# Shaping a minibinder against Endonuclease III

The starting design is a 69-residue minibinder that lays its first helix across Endonuclease III, a DNA repair enzyme, with support from its second helix.

Target sequence: MKRNLAIKELFLEKFDKPVTELKFSNLYELIVCVMLSAQCTDKRVNLITPAFFKAFPSVKSLAKANLASVKSYIQSCSFFNNKAQNLIKMAQAVCENFNGEIPLNEKDLKSLAGVGQKTAHVVLIEWCGANFMAVDTHVFRVSHRLGLSKAKTPEATEEDLSRIFKDNLNYLHQAMVLFGRYTCKAKNPLCHLCFLYELCKSKDKKLKEKE

Starting binder: QHHHHHSRREERREYERQFLRHQLDQLIRYLRRLMAKLAQTSNGAYRRSILAQIRETIARIIKVMRKLQ

Predicted complex (target, then binder):
């Protein structure tokens, strides 16, 4: 309880209202970026999406796109075959069921092909500032290393983190993403630079070396 | 060779600057999105809200830039 509050406040202090590293100009571009980022680095997504958006500048254009053409633009992404199919299906559903406007609520977003809870929550966090704690691989690793959750799934982990932190979840989400990406790395975590070092009890903790 | 020992304080300072540079880049991109939203709306209340967010974002950019000096 008291330790969890200290962790929360340190994240909010060190990461002053952080934003996503994904590059996008509108809601259509955002949902495409987030769908592509599933098991693919934000860096990789940012490299491929300029050409993608030049070819498919709108949800309407993507809904009409040729599958082979979409695949050709995203070949370097993991699971690009499934992603290409889901991108077209998502765009078609937006056009057919939502009058060409990407919906901004959890239920309707999750009805779209390729849009699960994590994707829906990230879209709402980044577009609306919604109070969600989306759980990607970075948030999952960081939360488990810090002992904030023992849940086996991202969805259950999100429930744990939401209960513990309650508010500012949108900022805590992105703070934990950045922390996991650049500090609490999967391999060789930079524990000697970690502002949570003294609070961390992870088996993965790299002990500080004496000078 | 000037290595190893001086690097602990300098490593921490460079690490912290890395996060400040990252934050600055993200704030600039966010500001560009707010400017684009402003250009695409005529609703007065919505425009005032966007302008307030722009003002806040600029203040945050200035604060980060001061920390980087």
């Amino acid at each position: 309880m008291k330790r969890n509050l200290a962790i929360k406040e340190l994240f909010l202090e060190k990461f002053d209202k952080p934003v996503t590293e994904l590059k996008f100009s509108n809601l259509y571009e955002l949902i495409v970026c987030v769908m592509l980022s599933a098991q693919c680095t934000d860096k990789r997504v940012n490299l491929i999406t300029p050409a993608f958006f030049k070819a498919f500048p709108s949800v309407k254009s993507l809904a009409k796109a040729n599958l082979a053409s979409v695949k050709s633009y995203i070949q370097s992404c993991s699971f690009f075959n499934n992603k290409a199919q889901n991108l077209i299906k998502m765009a078609q559903a937006v056009c057919e069921n939502f009058n060409g406007e990407i919906p901004l609520n959890e239920k309707d977003l999750k009805s779209l092909a390729g849009v699960g809870q994590k994707t829906a929550h990230v879209v709402l966090i980044e577009w609306c500032g919604a109070n969600f704690m989306a759980v990607d691989t970075h948030v999952f690793r960081v939360s488990h290393r810090l002992g904030l959750s023992k849940a086996k799934t991202p969805e259950a982990t999100e429930e744990d983190l939401s209960r513990i932190f309650k508010d500012n979840l949108n900022y805590l989400h992105q703070a934990m993403v950045l922390f996991g990406r650049y500090t609490c790395k999967a391999k060789n975590p930079l524990c000697h630079l970690c502002f949570l070092y003294e609070l961390c009890k992870s088996k993965d903790k790299k002990l500080k070396e004496k000078e | 060779q000037h290595h190893h020992h001086h690097s602990r304080r300098e490593e921490r300072r460079e690490y912290e600057r890395q996060f400040l540079r990252h934050q600055l880049d993200q704030l600039i991109r966010y500001l560009r999105r707010l400017m684009a939203k402003l250009a695409q709306t005529s609703n007065g209340a919505y425009r005032r809200s966007i302008l307030a967010q722009i003002r806040e974002t600029i203040a945050r950019i200035i604060k980060v830039m001061r920390k980087l000096q």

Early in helix 1, binder Glu11, Arg12, Tyr15 and Phe19 meet a helical patch that includes target Phe15, Thr183, His192 and Leu193. Further along, binder His22, Gln26, Arg29 and Arg33 follow the target loop from Val19 to Phe24, and binder Lys37 reaches target Trp127. From helix 2, binder Glu56 and Arg60 engage target Lys17.

All structures and binding effects here are computed, and would need confirming by experiment. Each round edits the best design so far, called the baseline.

## Round 1: Phe19→Leu

Phe19→Leu, in helix 1, leaves the ranking about level. The side chain trades contact with target Phe15 for contact with target Tyr182, suggesting that this hydrophobic patch accepts more than one shape. The baseline stays.

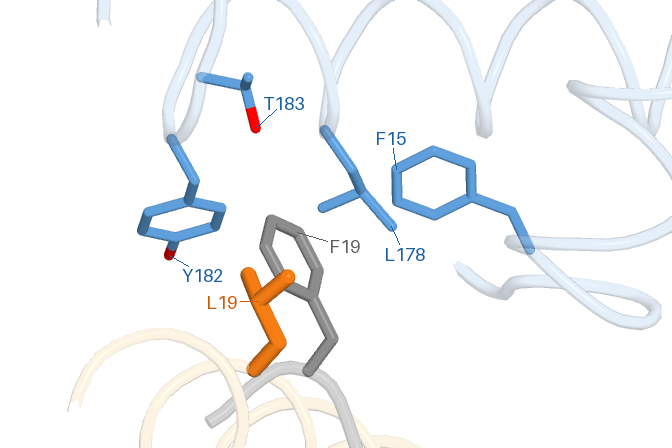
Phe19→Leu near target Phe15, Leu178 and Tyr182, with the old side chain gray, the new one orange and target residues blue. The close-ups each come from a single predicted structure, whose polar contacts are dashed; a bond that most other predictions lack is treated as absent in the text.

## Round 2: Tyr15→Met

With Tyr15→Met the design ranks worse. The binder's tyrosine hydrogen-bonds to target Thr183 and rests against it and Leu193, whereas the methionine variant cannot be placed reliably. A flexible chain may be a poor substitute for a broad, rigid ring. Tyr15 is retained.

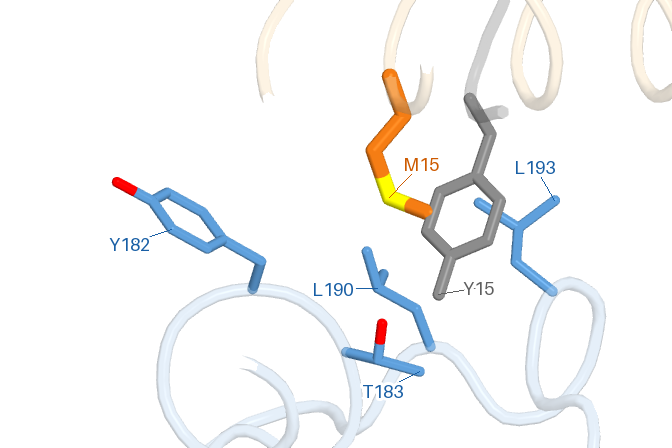
Tyr15→Met beside target Tyr182, Thr183 and Leu193.

## Round 3: Tyr15→Ile

Tyr15→Ile also lowers computed binding, again leaving the pose uncertain. Isoleucine is hydrophobic but short and branched, with neither the ring nor the hydroxyl that met target Thr183 and Leu193. Hydrophobicity alone seems insufficient, and the edit is dropped.

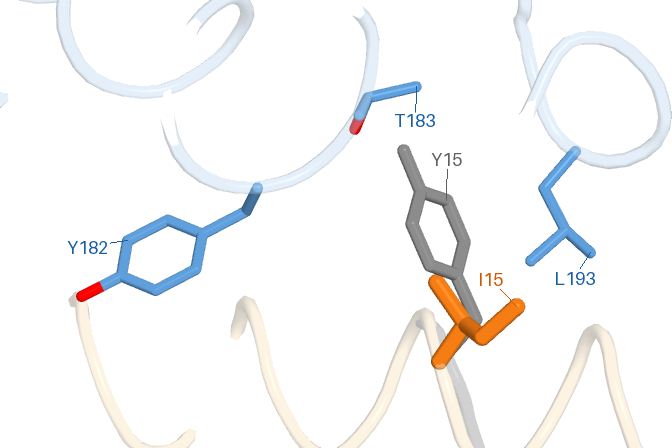
Tyr15→Ile laid onto the earlier design's pose, near target Tyr182, Thr183 and Leu193.

## Round 4: Arg29→Tyr and Arg33→Gln

Together, Arg29→Tyr and Arg33→Gln make little difference to the ranking. Binder Tyr29 keeps the contact with target Lys23, and both new side chains hydrogen-bond to the backbone of target Phe24, though Gln33 loses the arginine's packing there. Gains and losses may cancel. Neither edit is kept.

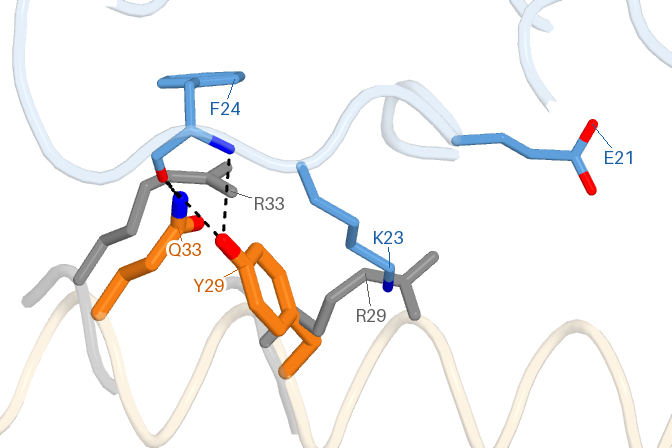
Arg29→Tyr and Arg33→Gln beside target Glu21, Lys23 and Phe24.

## Round 5: Gln26→Ala

Gln26→Ala makes the modelled interaction far stronger. The glutamine lay against target Val19 and Glu21, while alanine only grazes that stretch of loop. New contacts appear around it: binder His22 with target Tyr182, binder Leu27 with target Val19, and binder Arg33 with target Ser25.

A small side chain plausibly lets the helix settle more snugly, outweighing a lost salt bridge between binder Arg8 and target Glu211. This becomes the baseline.

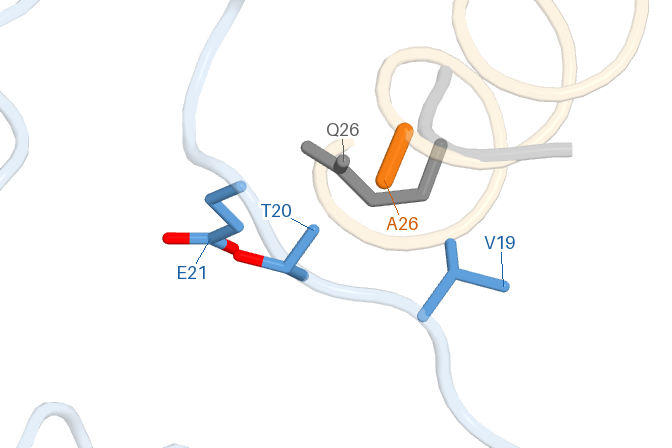
Gln26→Ala facing target Val19, Thr20 and Glu21.

## Round 6: Arg60→Ile

After Arg60→Ile, in helix 2, the design ranks far worse and has no dependable pose. Arginine lies along target Lys17 and hydrogen-bonds to its backbone. Isoleucine has neither that reach nor a side-chain donor, which probably costs an anchor. Arg60 stays.

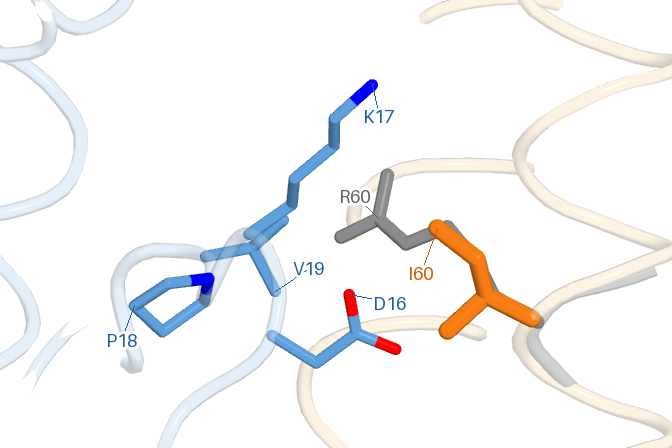
Arg60→Ile laid onto the earlier design's pose, near target Asp16, Lys17 and Pro18.

## Round 7: Arg33→Gln

On its own, Arg33→Gln weakens the modelled interaction. Arginine rests against target Phe24 and Ser25, but glutamine makes no lasting contact, perhaps because it is shorter. The baseline is unchanged.

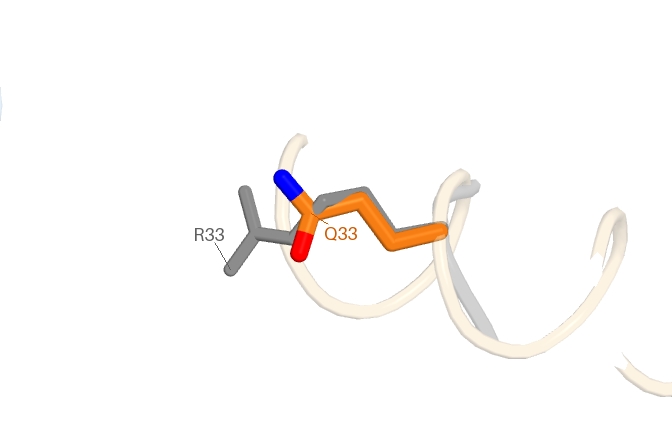
Arg33→Gln with the old binder laid onto the new pose, and no target residue near enough to draw.

## Round 8: Glu16→Gln and Ala26→Val

Computed binding falls sharply with Glu16→Gln and Ala26→Val, and the pose becomes unreliable. Binder Glu16 had no consistent partner, whereas Ala26 sits just off target Val19, Thr20 and Glu21. Crowding by the branched valine is a reasonable suspicion, but the two effects cannot be separated. Both edits are discarded.

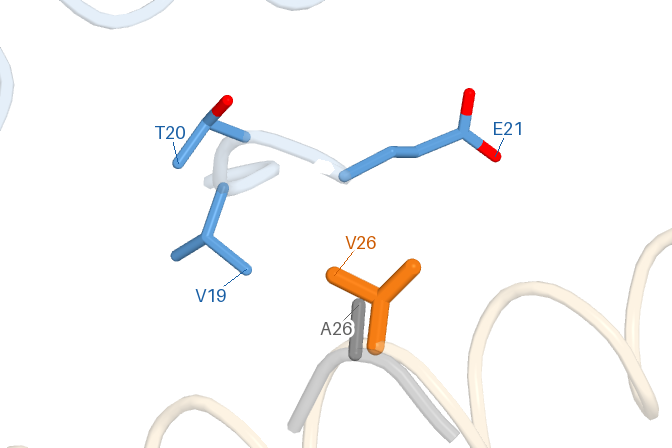
Ala26→Val facing target Val19, Thr20 and Glu21.

## Round 9: Tyr30→Arg

Tyr30→Arg ranks better. The tyrosine leaned on target Val19, while arginine only brushes Val19 and Glu126. Meanwhile, binder Gln23 gains contact with target Pro18 and a hydrogen bond to the Val19 backbone, and binder Arg33 bonds to the backbone of target Phe24.

The benefit may therefore be indirect, with removal of the ring letting neighbours fit the loop. Arg30 joins Ala26 in the baseline.

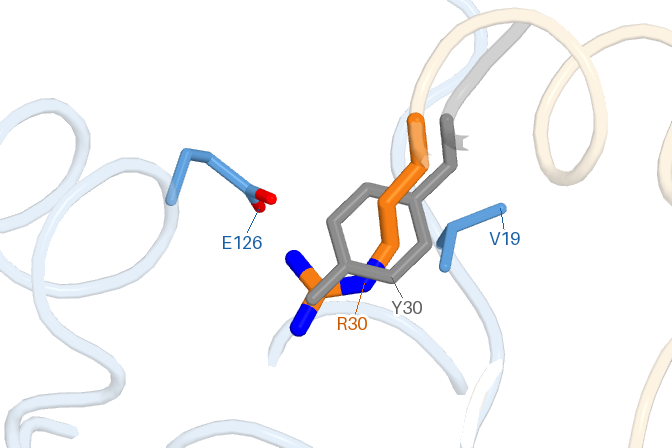
Tyr30→Arg near target Val19 and Glu126.

## Round 10: Tyr15→Phe and Phe19→Met

Computed binding goes up with Tyr15→Phe and Phe19→Met. Binder Phe15 gives up the hydrogen bond to target Thr183, keeps target Leu193 and adds target Tyr182. Binder Met19 still meets target Phe15, and exchanges target Leu178 for Tyr182.

Neither edit can be credited alone. Alongside rounds 2 and 3, however, the result suggests that the ring at binder position 15 matters more than its hydroxyl. Both edits are carried forward.

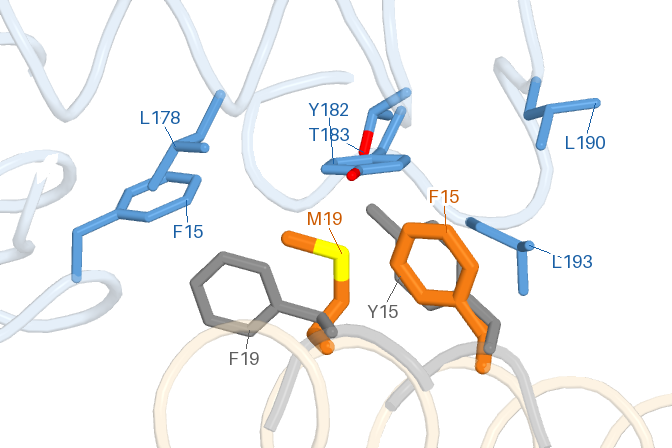
Tyr15→Phe and Phe19→Met among target Phe15, Leu178, Tyr182, Thr183 and Leu193.

## Round 11: Asp25→Glu and Arg33→Gln

The pair Asp25→Glu and Arg33→Gln ranks worse. Binder position 25 loses its faint contact with target Lys23. Binder Gln33 preserves the packing and backbone hydrogen bond at target Phe24 but misses Ser25. Either loss could contribute, and neither edit is adopted.

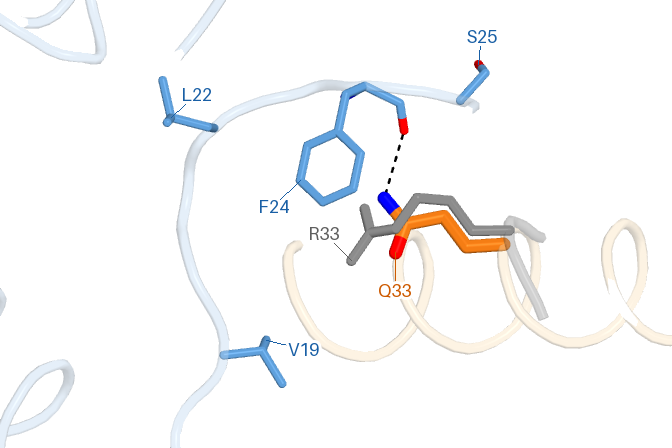
Arg33→Gln near target Leu22, Phe24 and Ser25.

## Round 12: Glu11→Asn and Gln23→Leu

Glu11→Asn and Gln23→Leu leave the modelled interaction far weaker, with no trustworthy placement. Binder Glu11 had hydrogen-bonded to target His192, and binder Gln23 to the backbone of target Val19. Asparagine may be too short for the first bond, and leucine's side chain cannot make the second. Which matters more is unresolved, and the baseline holds.

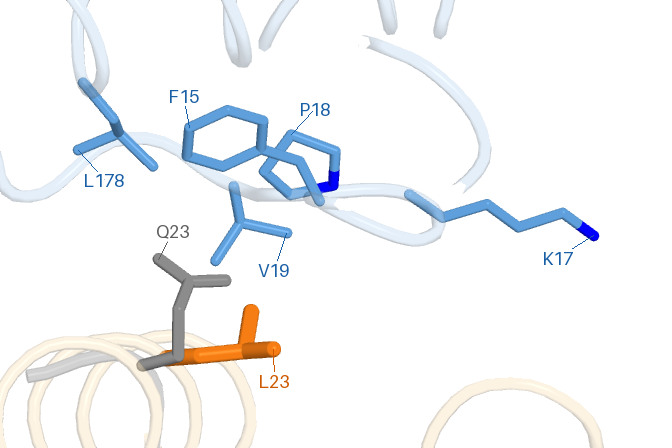
Gln23→Leu near target Lys17, Pro18 and Val19.

## Round 13: Lys37→Arg

Lys37→Arg leaves computed binding essentially unchanged. Both long, positive side chains lie against target Trp127. Arginine adds a hydrogen bond to its backbone, with no evident benefit, so Lys37 remains.

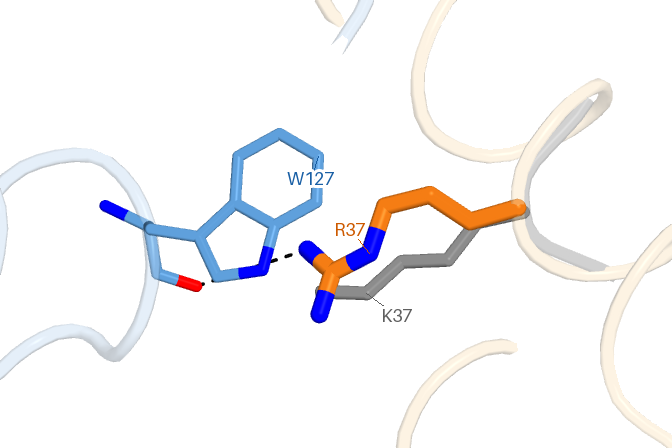
Lys37→Arg beside target Trp127.

## Round 14: Gln1→His and Lys37→Arg

With Gln1→His and Lys37→Arg, the ranking is about the same. Binder position 1, in a terminal loop, has no regular target contact either way. Binder Arg37 again meets target Trp127, this time without the hydrogen bond, so that bond may be marginal. Neither edit is kept.

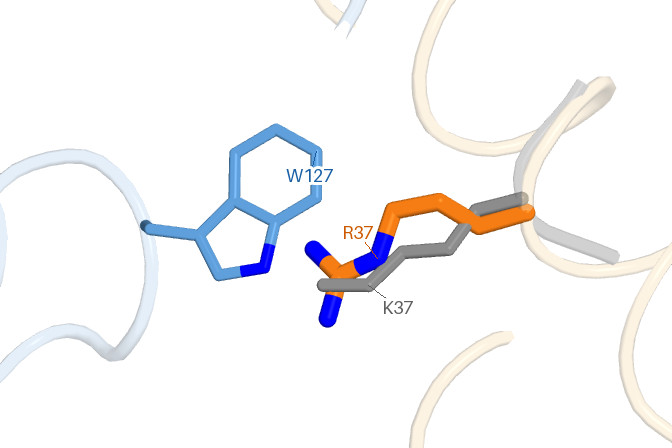
Lys37→Arg next to target Trp127.

## Round 15: Gln23→Ile and Asp25→Leu

Computed binding goes down with Gln23→Ile and Asp25→Leu. Binder Ile23 touches target Phe15 but gives up Pro18 and the Val19 backbone bond, while binder Leu25 finds no stable partner. Binder Arg60 also loses its bond to the backbone of target Asp16.

New hydrogen bonds form elsewhere, including one from binder His22 to target Tyr182, but apparently do not compensate. Both edits are dropped.

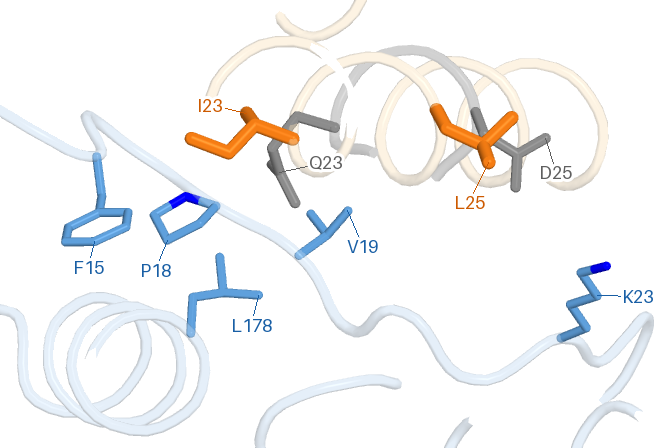
Gln23→Ile and Asp25→Leu near target Phe15, Pro18, Val19 and Lys23.

## Round 16: Leu27→Trp

The design ranks worse with Leu27→Trp. Both side chains contact target Val19, so the extra bulk gains no new partner. Binder Arg60 now has its positive charge close to that of target Lys17, a repulsion that may contribute. Leu27 stays.

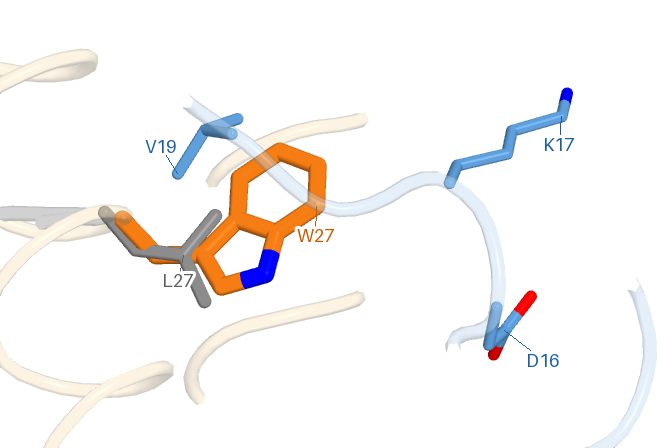
Leu27→Trp near target Asp16, Lys17 and Val19.

## Round 17: Arg33→Gln

Arg33→Gln, alone on the current baseline, makes the modelled interaction weaker. Glutamine holds target Phe24 but loses Ser25, and binder Gln23 loses its bond to the backbone of target Val19. This edit is thus enough to lower the ranking without Asp25→Glu. Arginine's reach appears useful on baselines containing Ala26, and it is retained.

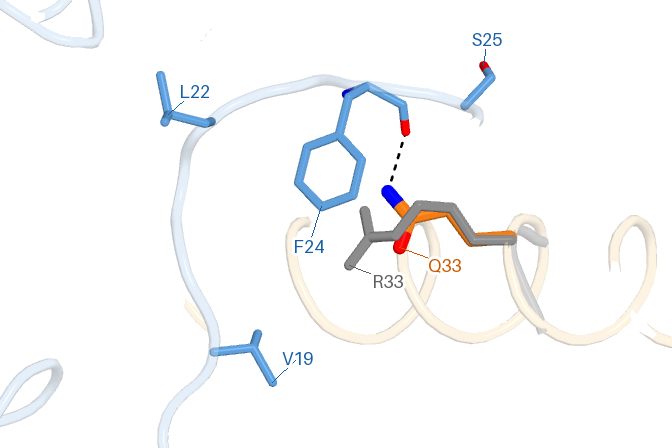
Arg33→Gln beside target Leu22, Phe24 and Ser25.

## The resulting design

The best design is the baseline from round 10, carrying Tyr15→Phe, Phe19→Met, Gln26→Ala and Tyr30→Arg. It ranks far better than the start, and its interface is predicted with confidence.

Final binder: QHHHHHSRREERREFERQMLRHQLDALIRRLRRLMAKLAQTSNGAYRRSILAQIRETIARIIKVMRKLQ

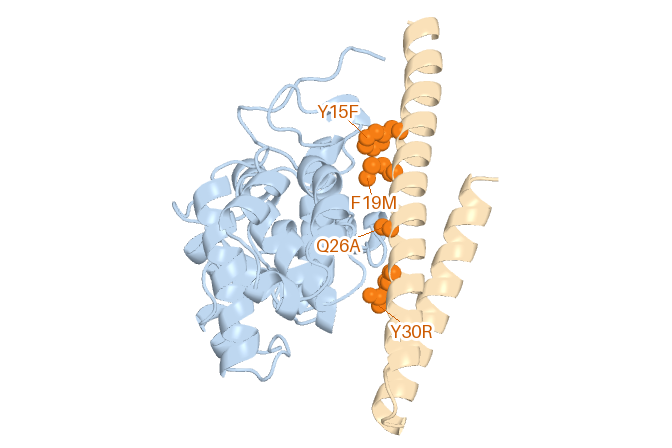
The whole final complex, with the target pale blue, the binder pale orange and side chains that differ from the start as orange spheres.

## What this target wants from a binder

At the helical patch around target Phe15, Tyr182 and Leu193, the predictions favor an aromatic ring at binder position 15 and a hydrophobic partner at 19, with phenylalanine and methionine the best pair tried. Binder Arg8, Glu11 and Arg12 supply hydrogen bonds to target His192 nearby.

Along the target's Asp16–Ser25 loop, they favor room and backbone hydrogen bonds. That means a small alanine at binder position 26, leucine at 27, arginine over tyrosine at 30, and long donors at 33 and 60. Binder Gln23 also looks worth keeping, although it was changed only alongside other edits. Binder Glu56 and Lys63 form salt bridges with target Lys17 and Asp16, and either lysine or arginine at binder position 37 suits target Trp127.

The predictions argue against aliphatic replacements at binder position 15, added bulk at 26 or 27, shortening Arg33, and exchanging the loop's hydrogen-bond partners for hydrophobic side chains.